# Editing a minibinder against ribonuclease VapC

The target was ribonuclease VapC from Actinomycetota, possibly one domain of the protein.

Target sequence: MGLPVLIDSSLLIAAMNARETHHGRAAAALESSATSGVLVPVTILAETMGLVGRRYGLHHQRRIWDAALGSALTILSADAALIEQARAIDRAYEDVGFGFADCMLLATCERERIARVLSFDRQLAAYRPSFAAALEVLP

Starting 89-residue minibinder: PSFWDKVDEAIEKFKEAIEESEENADEGDGNEEQFLEVLRDLLSKILRAKRDLKEAIASGASEEEIEEAKERLLRLLAMARILAAIALN

Predicted starting complex, target first:
């Protein structure tokens, strides 16, 4: 029985395209977590759609609309309180240098009390969640 | 519905999603084929995992071996729901 996971854009894109450099690792990580619930912060959805549209064209981007509105992925909303929390994380971890999407992802971890993240960004493991001993970054 | 009925229904829905993608594919720059390759490979793994589970039960494998085979099949089916939703409308 697995715990829910948050996923970032690099992991999603690598899982969906066999020619991606890290496809095998992304597919394995997604496979191992798929029954636990895969949650997507709305900022990650925005980043993913932007990258897909730029890299593969609008027709591929349009296919993601149904995934975002359907039941296969759970999209997590963002509000001003979450943005304030993300800003606090940016300030507290200035020396690590998390980007905006990473700060929002970490703030979402805090709000949802989710300590597992599907991402290739090992620097996320530097974050110390308030509700758990560590952030587990998979694969 | 039985466990096998639910498995077979999930497989049929996934096959339908693949067929729709194949029918709707444009003569684009080849990106659609890369997405379809992911789905087709996953279907192959699902069918193998289904066969492996049936064989483990029929051969009287240990309860631990049967449960591991069942969990693998269920993980692949859950992954199929996610990837089909991302790649297909």
């Amino acid at each position: 029985m697995g715990l829910p996971v948050l996923i970032d854009s690099s992991l999603l894109i690598a899982a969906m395209n066999a020619r991606e450099t890290h496809h095998g690792r992304a597919a394995a990580a997604l496979e191992s977590s798929a029954t636990s619930g895969v949650l997507v912060p709305v900022t990650i959805l925005a980043e993913t759609m932007g990258l897909v549209g730029r890299r593969y064209g609008l027709h591929h981007q349009r296919r993601i609309w149904d995934a975002a509105l359907g039941s296969a992925l759970t999209i997590l909303s963002a509000d001003a309180a979450l943005i304030e929390q993300a800003r606090a994380i940016d300030r507290a971890y200035e020396d690590v240098g998390f980007g905006f999407a990473d700060c929002m992802l970490l703030a979402t971890c805090e709000r949802e009390r989710i300590a597992r993240v599907l991402s290739f960004d090992r620097q996320l493991a530097a974050y110390r969640p308030s509700f758990a001993a560590a952030l587990e970054v998979l694969p | 519905p039985s466990f096998w009925d639910k498995v077979d229904e999930a497989i049929e829905k996934f096959k339908e999603a693949i067929e729709e993608s194949e029918e709707n594919a444009d003569e684009g720059d080849g990106n659609e084929e890369q997405f379809l390759e992911v789905l087709r490979d996953l279907l192959s793994k699902i069918l193998r995992a289904k066969r492996d589970l049936k064989e483990a039960i029929a051969s009287g494998a240990s309860e631990e071996e049967i449960e591991e085979a069942k969990e693998r099949l269920l993980r692949l089916l859950a992954m199929a729901r996610i990837l089909a939703a991302i790649a297909l409308n």

The mostly helical site combined nonpolar target residues, including M16, L30 and A34, with charged ones such as R19, E31 and R63. The binder faced it with helices 2 and 3.

All structures and outcomes here came from computation rather than measurement. Each step edited the template, meaning the best design so far, and was compared with it.

## Step 1: L74N/R75M/M79E/A85F

In binder helix 3, L74 grazed target T35, R75 lay against E31 and S32, M79 against A27, L30 and E31, and A85 against A67. With these edits, predicted binding weakened. No reliable pose emerged, though the new glutamate may have been repelled by target E31.

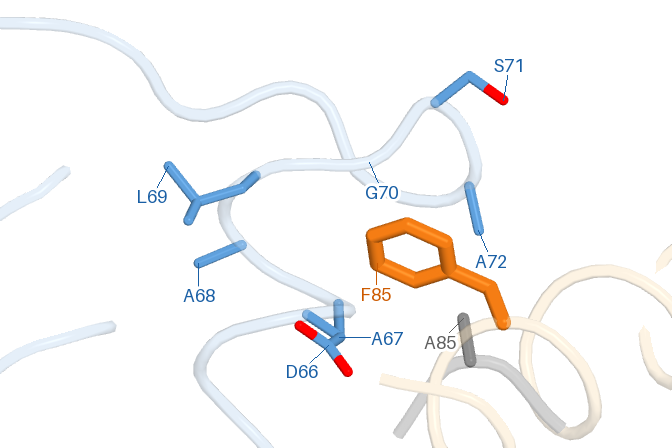
A85F overlaid on the template's pose, with the old side chain gray, the new one orange and target residues D66 to A72 blue. Each close-up shows one of several predicted models, with close polar atoms joined by dashes; the text goes by what most predictions agree on, which may be fewer bonds.

## Step 2: R75E/L83I

Binder R75 touched target E31 and S32, while L83 touched L30. We'd expect this variant to bind more weakly than the template. It could not be placed confidently, and reversing a positive charge beside target E31 was one plausible cause.

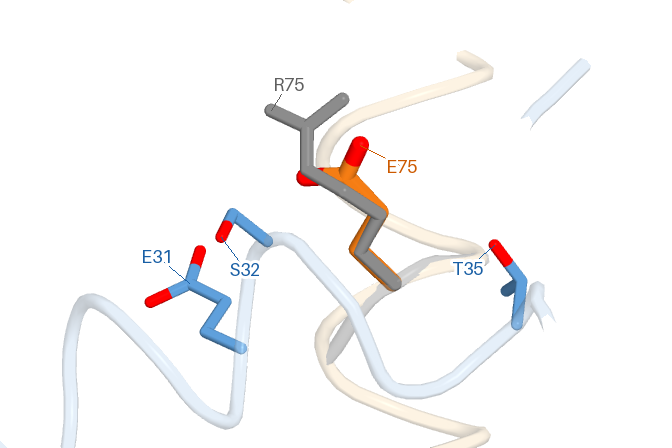
R75E overlaid on the template's pose, near target E31, S32 and T35.

## Step 3: F35L/L74F/R75L/I82V

Binder F35, in helix 2, sat among target M16, N17, Y56 and H60, while binder L74, R75 and I82 lined the target's L30–T35 stretch. These edits were expected to lower affinity. The pose was uncertain, and no single edit could be blamed.

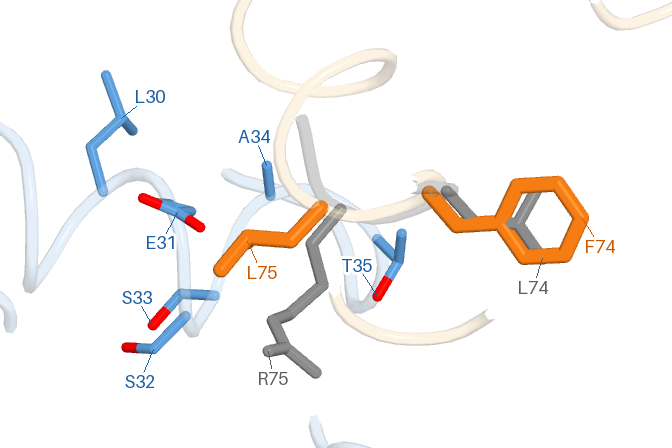
R75L/L74F overlaid on the template's pose, along target L30 to T35.

## Step 4: A87V

At the end of helix 3, binder A87 made a backbone hydrogen bond to target R63. Predicted affinity after A87V was greatly improved, and the variant became the template. Valine kept that bond and also reached target M16, so extra nonpolar packing probably supplied the gain.

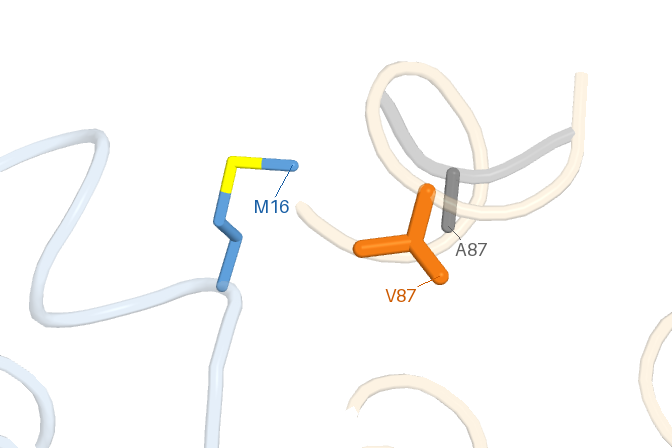
A87V beside target M16.

## Step 5: D29N/F35M/R75V/I86R

Binder loop residue D29 hydrogen-bonded to target H60, F35 occupied the M16/Y56 patch, R75 touched E31, S32 and T35, and I86 met M16 and L73. Once these edits were introduced, the computed verdict was severe impairment. No dependable pose remained. Burying arginine's charge among nonpolar residues may have contributed.

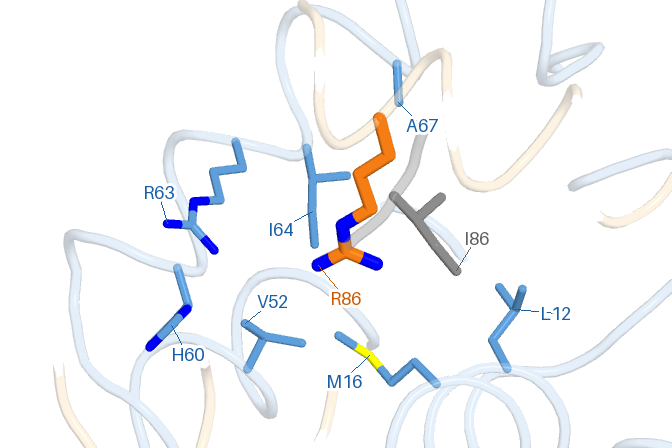
I86R overlaid on the template's pose, near target L12, M16 and I64.

## Step 6: N31S/L76H

Binder N31 rested against target Y56 and H60, and L76 against E31. With this pair, modelled binding weakened. Serine kept only the Y56 contact, while histidine hydrogen-bonded to E31. Losses elsewhere may have mattered, including binder R72's salt bridge to target E31 and binder D29's bond to target H60.

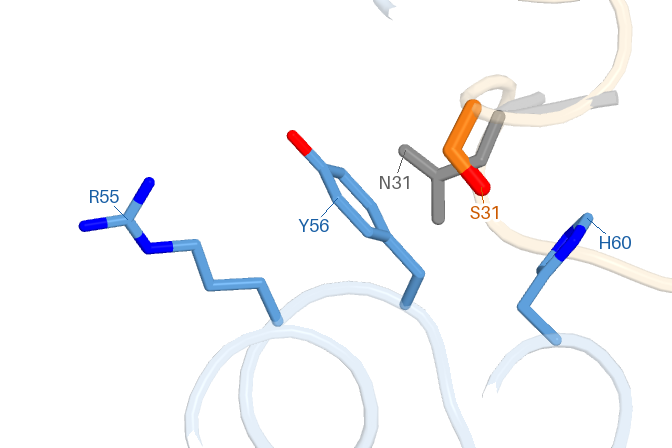
N31S near target R55, Y56 and H60.

## Step 7: E32Y/Q34M/F35Y/A85Q

Binder E32 formed a salt bridge with target R63, Q34 met N17 and R19, F35 filled the M16/Y56 patch, and A85 touched A67. We'd expect far weaker binding than the template's. Without a trustworthy pose, crowding and the lost charge pair were only possible explanations.

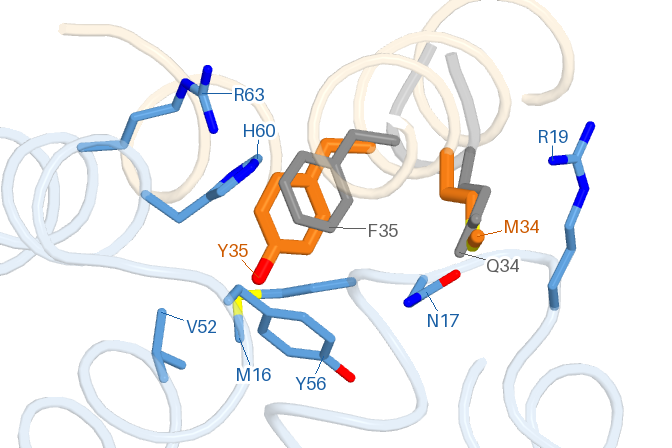
F35Y/Q34M near target M16, N17, R19 and Y56.

## Step 8: R75H

Binder R75 lay across target E31, S32 and T35. R75H alone was expected to lower affinity sharply, and it left the pose unresolved. Arginine's length and positive charge probably suited the surface around acidic E31, consistent with the setbacks in variants carrying methionine, glutamate, leucine or valine here.

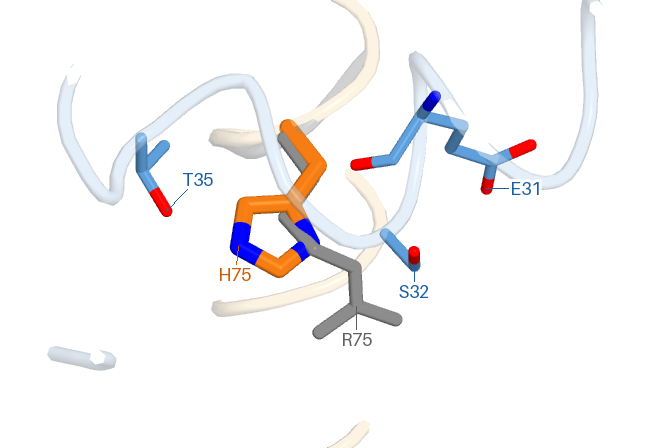
R75H overlaid on the template's pose, near target E31, S32 and T35.

## Step 9: F35M

Binder F35 contacted target M16, N17, Y56 and H60. Predicted affinity after F35M was essentially unchanged, so the template stayed. Flexible, nonpolar methionine reached the same four residues, suggesting that this patch did not require an aromatic ring.

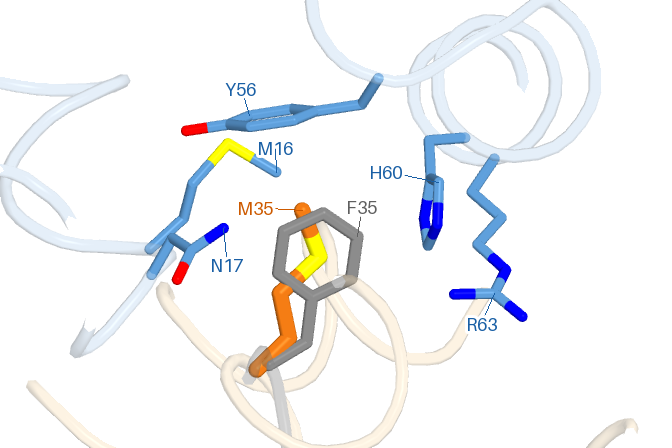
F35M among target M16, N17, Y56 and H60.

## Step 10: E63D/R72K/M79A/V87A

In binder helix 3, E63 had no stable partner, R72 paired with target E31, M79 covered A27, L30 and E31, and V87 met M16 and R63. The computed verdict on these edits was impairment. Binder D63 and K72 made no lasting contacts, A79 retained only target E31, and A87 merely brushed R63. Shrinking two nonpolar side chains likely cost useful packing.

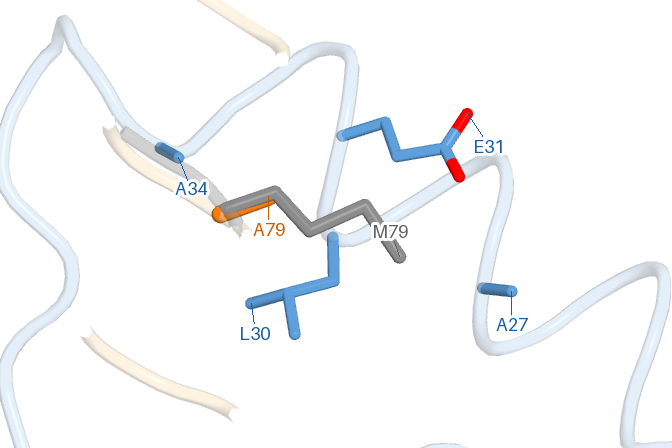
M79A near target A27, L30, E31 and A34.

## Step 11: F35M/E37V/R72K/I86L

Binder F35 sat in the target's M16/Y56 patch, E37 touched A18, R72 paired with E31, and I86 met M16 and L73. With these edits, predicted binding improved, and all four entered the template. The new residues kept those partners except L73. Binder N31 also gained a hydrogen bond to target N17, and I82 reached target A34, although other contacts disappeared. F35M had been neutral alone, so the benefit probably involved the other edits.

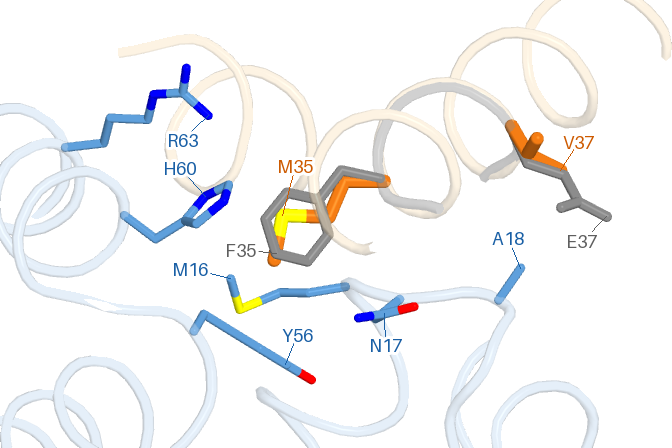
F35M/E37V near target M16, N17, A18 and Y56.

## Step 12: M35F/K72R/M79L/V87M

Binder M35 filled the target's M16/Y56 patch, K72 paired with E31, M79 covered A27, L30 and E31, and V87 met M16 and R63. For this variant, we'd expect weaker binding than the template's. The edited positions kept their partners, except that leucine missed target A27. That gap may have contributed, along with losses such as binder N31's bond to target N17.

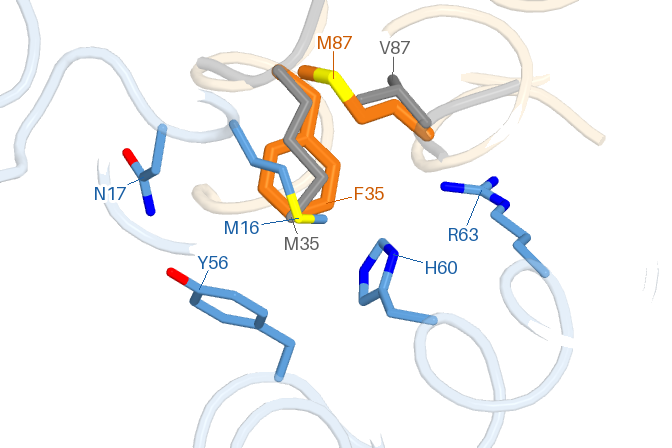
M35F/V87M near target M16, Y56, H60 and R63.

## Step 13: D29Y/N31Y/R81N/N89Y

Binder N31 bonded to target N17 and touched Y56. Binder D29, R81 and N89 only skimmed the target, near H59, S71 and D66 respectively. These edits were expected to reduce affinity. Binder Y31 engaged target Y56, H59 and H60, N81 reached A72, and Y89 met R63, while Y29 found no steady partner. The new contacts did not explain the decline.

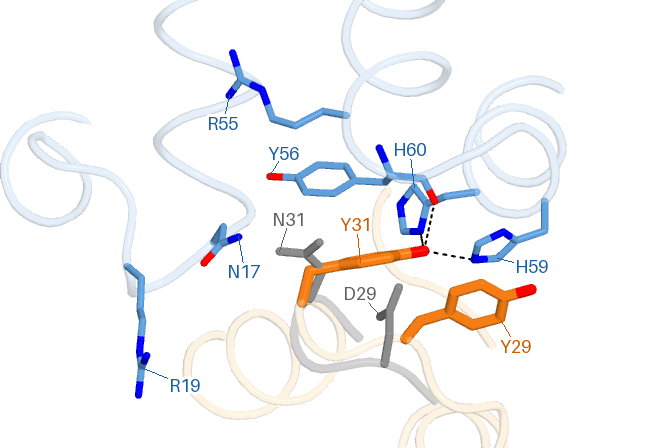
N31Y/D29Y near target N17, Y56, H59 and H60.

## Step 14: E32M

Binder E32 leaned on target H60 and formed a salt bridge with R63. Modelled affinity after E32M was about the same, and the edit was not kept. Methionine lay against both residues, so packing may have compensated for the lost charge pair.

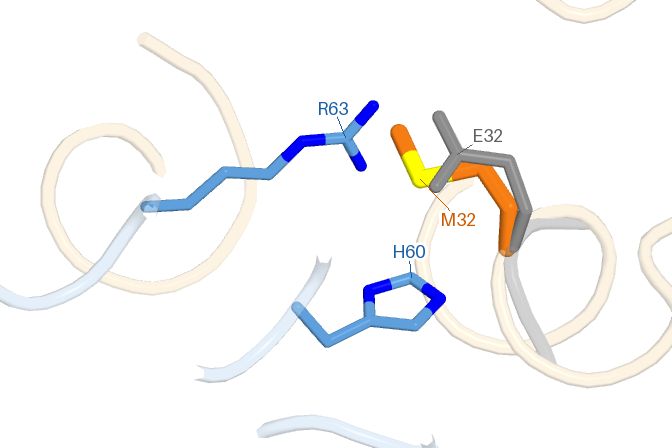
E32M beside target H60 and R63.

## Step 15: G30E/A80K

Binder G30, at the start of helix 2, grazed target R19, while A80 in helix 3 had no stable contact. The predicted verdict was improvement, and both edits joined the template. Glutamate formed a salt bridge with R19, whereas lysine found no lasting partner. The bridge was the likelier cause, though neither edit was tested alone. The gain came despite some lost packing, including binder V87's against target M16.

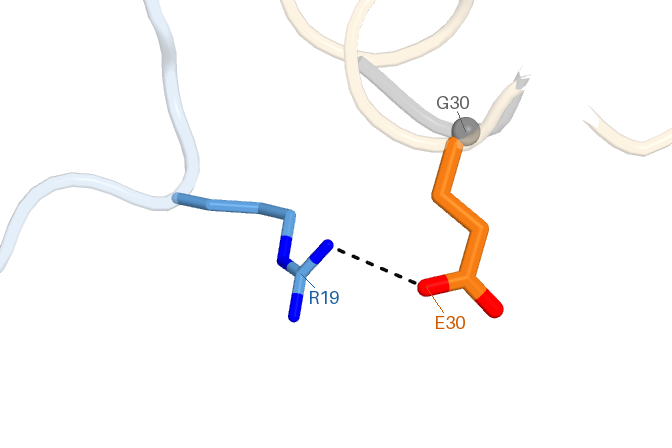
G30E beside target R19.

## Step 16: Q34V/V37L/L76M/L86A

Binder Q34 touched target A18 and R19, V37 brushed A18, L76 met E31, and L86 lay against M16 and I64. With these edits, predicted binding weakened. The binder adopted a different pose, with V34 on target G24, M76 on A34 and T35, A86 on M16 alone, and L37 without a steady contact. Losing leucine's bulk at position 86 may have loosened the earlier fit.

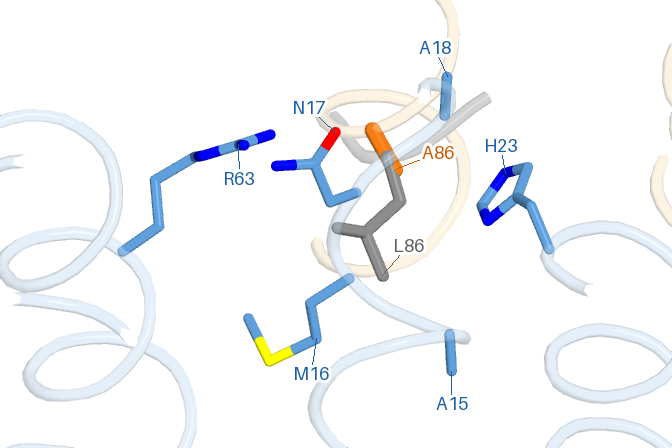
L86A near target A15, M16 and H23, with the old binder overlaid on the new pose.

## The resulting design

The best design came from step 15 and carried G30E/F35M/E37V/R72K/A80K/I86L/A87V. It was predicted to bind far better than the start, with a confidently modelled interface.

Final sequence: PSFWDKVDEAIEKFKEAIEESEENADEGDENEEQMLVVLRDLLSKILRAKRDLKEAIASGASEEEIEEAKEKLLRLLAMKRILAALVLN

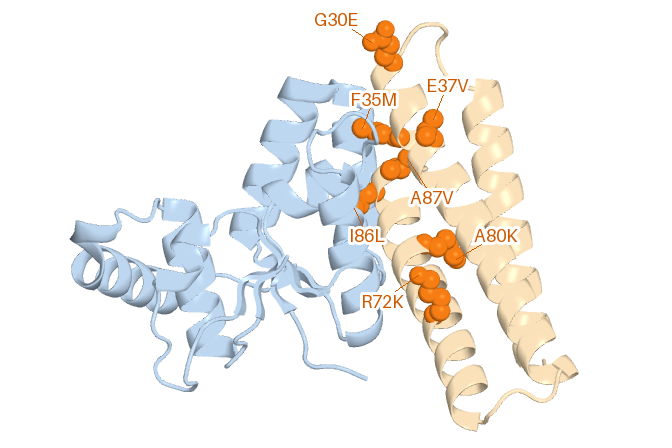
The final complex, with the target pale blue, the binder pale orange and side chains that differ from the start as orange spheres.

## What this target wants from a binder

On binder helix 3, the predictions favored arginine at 75, beside target E31, and valine over alanine at 87, near target M16 and R63. Single edits supported both preferences. Combined edits suggested keeping methionine at 79, against target A27 and L30, and a sizeable nonpolar residue such as leucine at 86, against M16.

On helix 2, the predictions accepted phenylalanine or methionine at 35 and glutamate or methionine at 32. Less directly, they favored asparagine at 31, near target N17 and Y56, and glutamate at 30, opposite target R19.

The clearest change to avoid was replacing binder R75. Variants with alanine or a charged side chain at 79 or 86, or with several new tyrosines, were also predicted to bind less well, though those edits always came with others.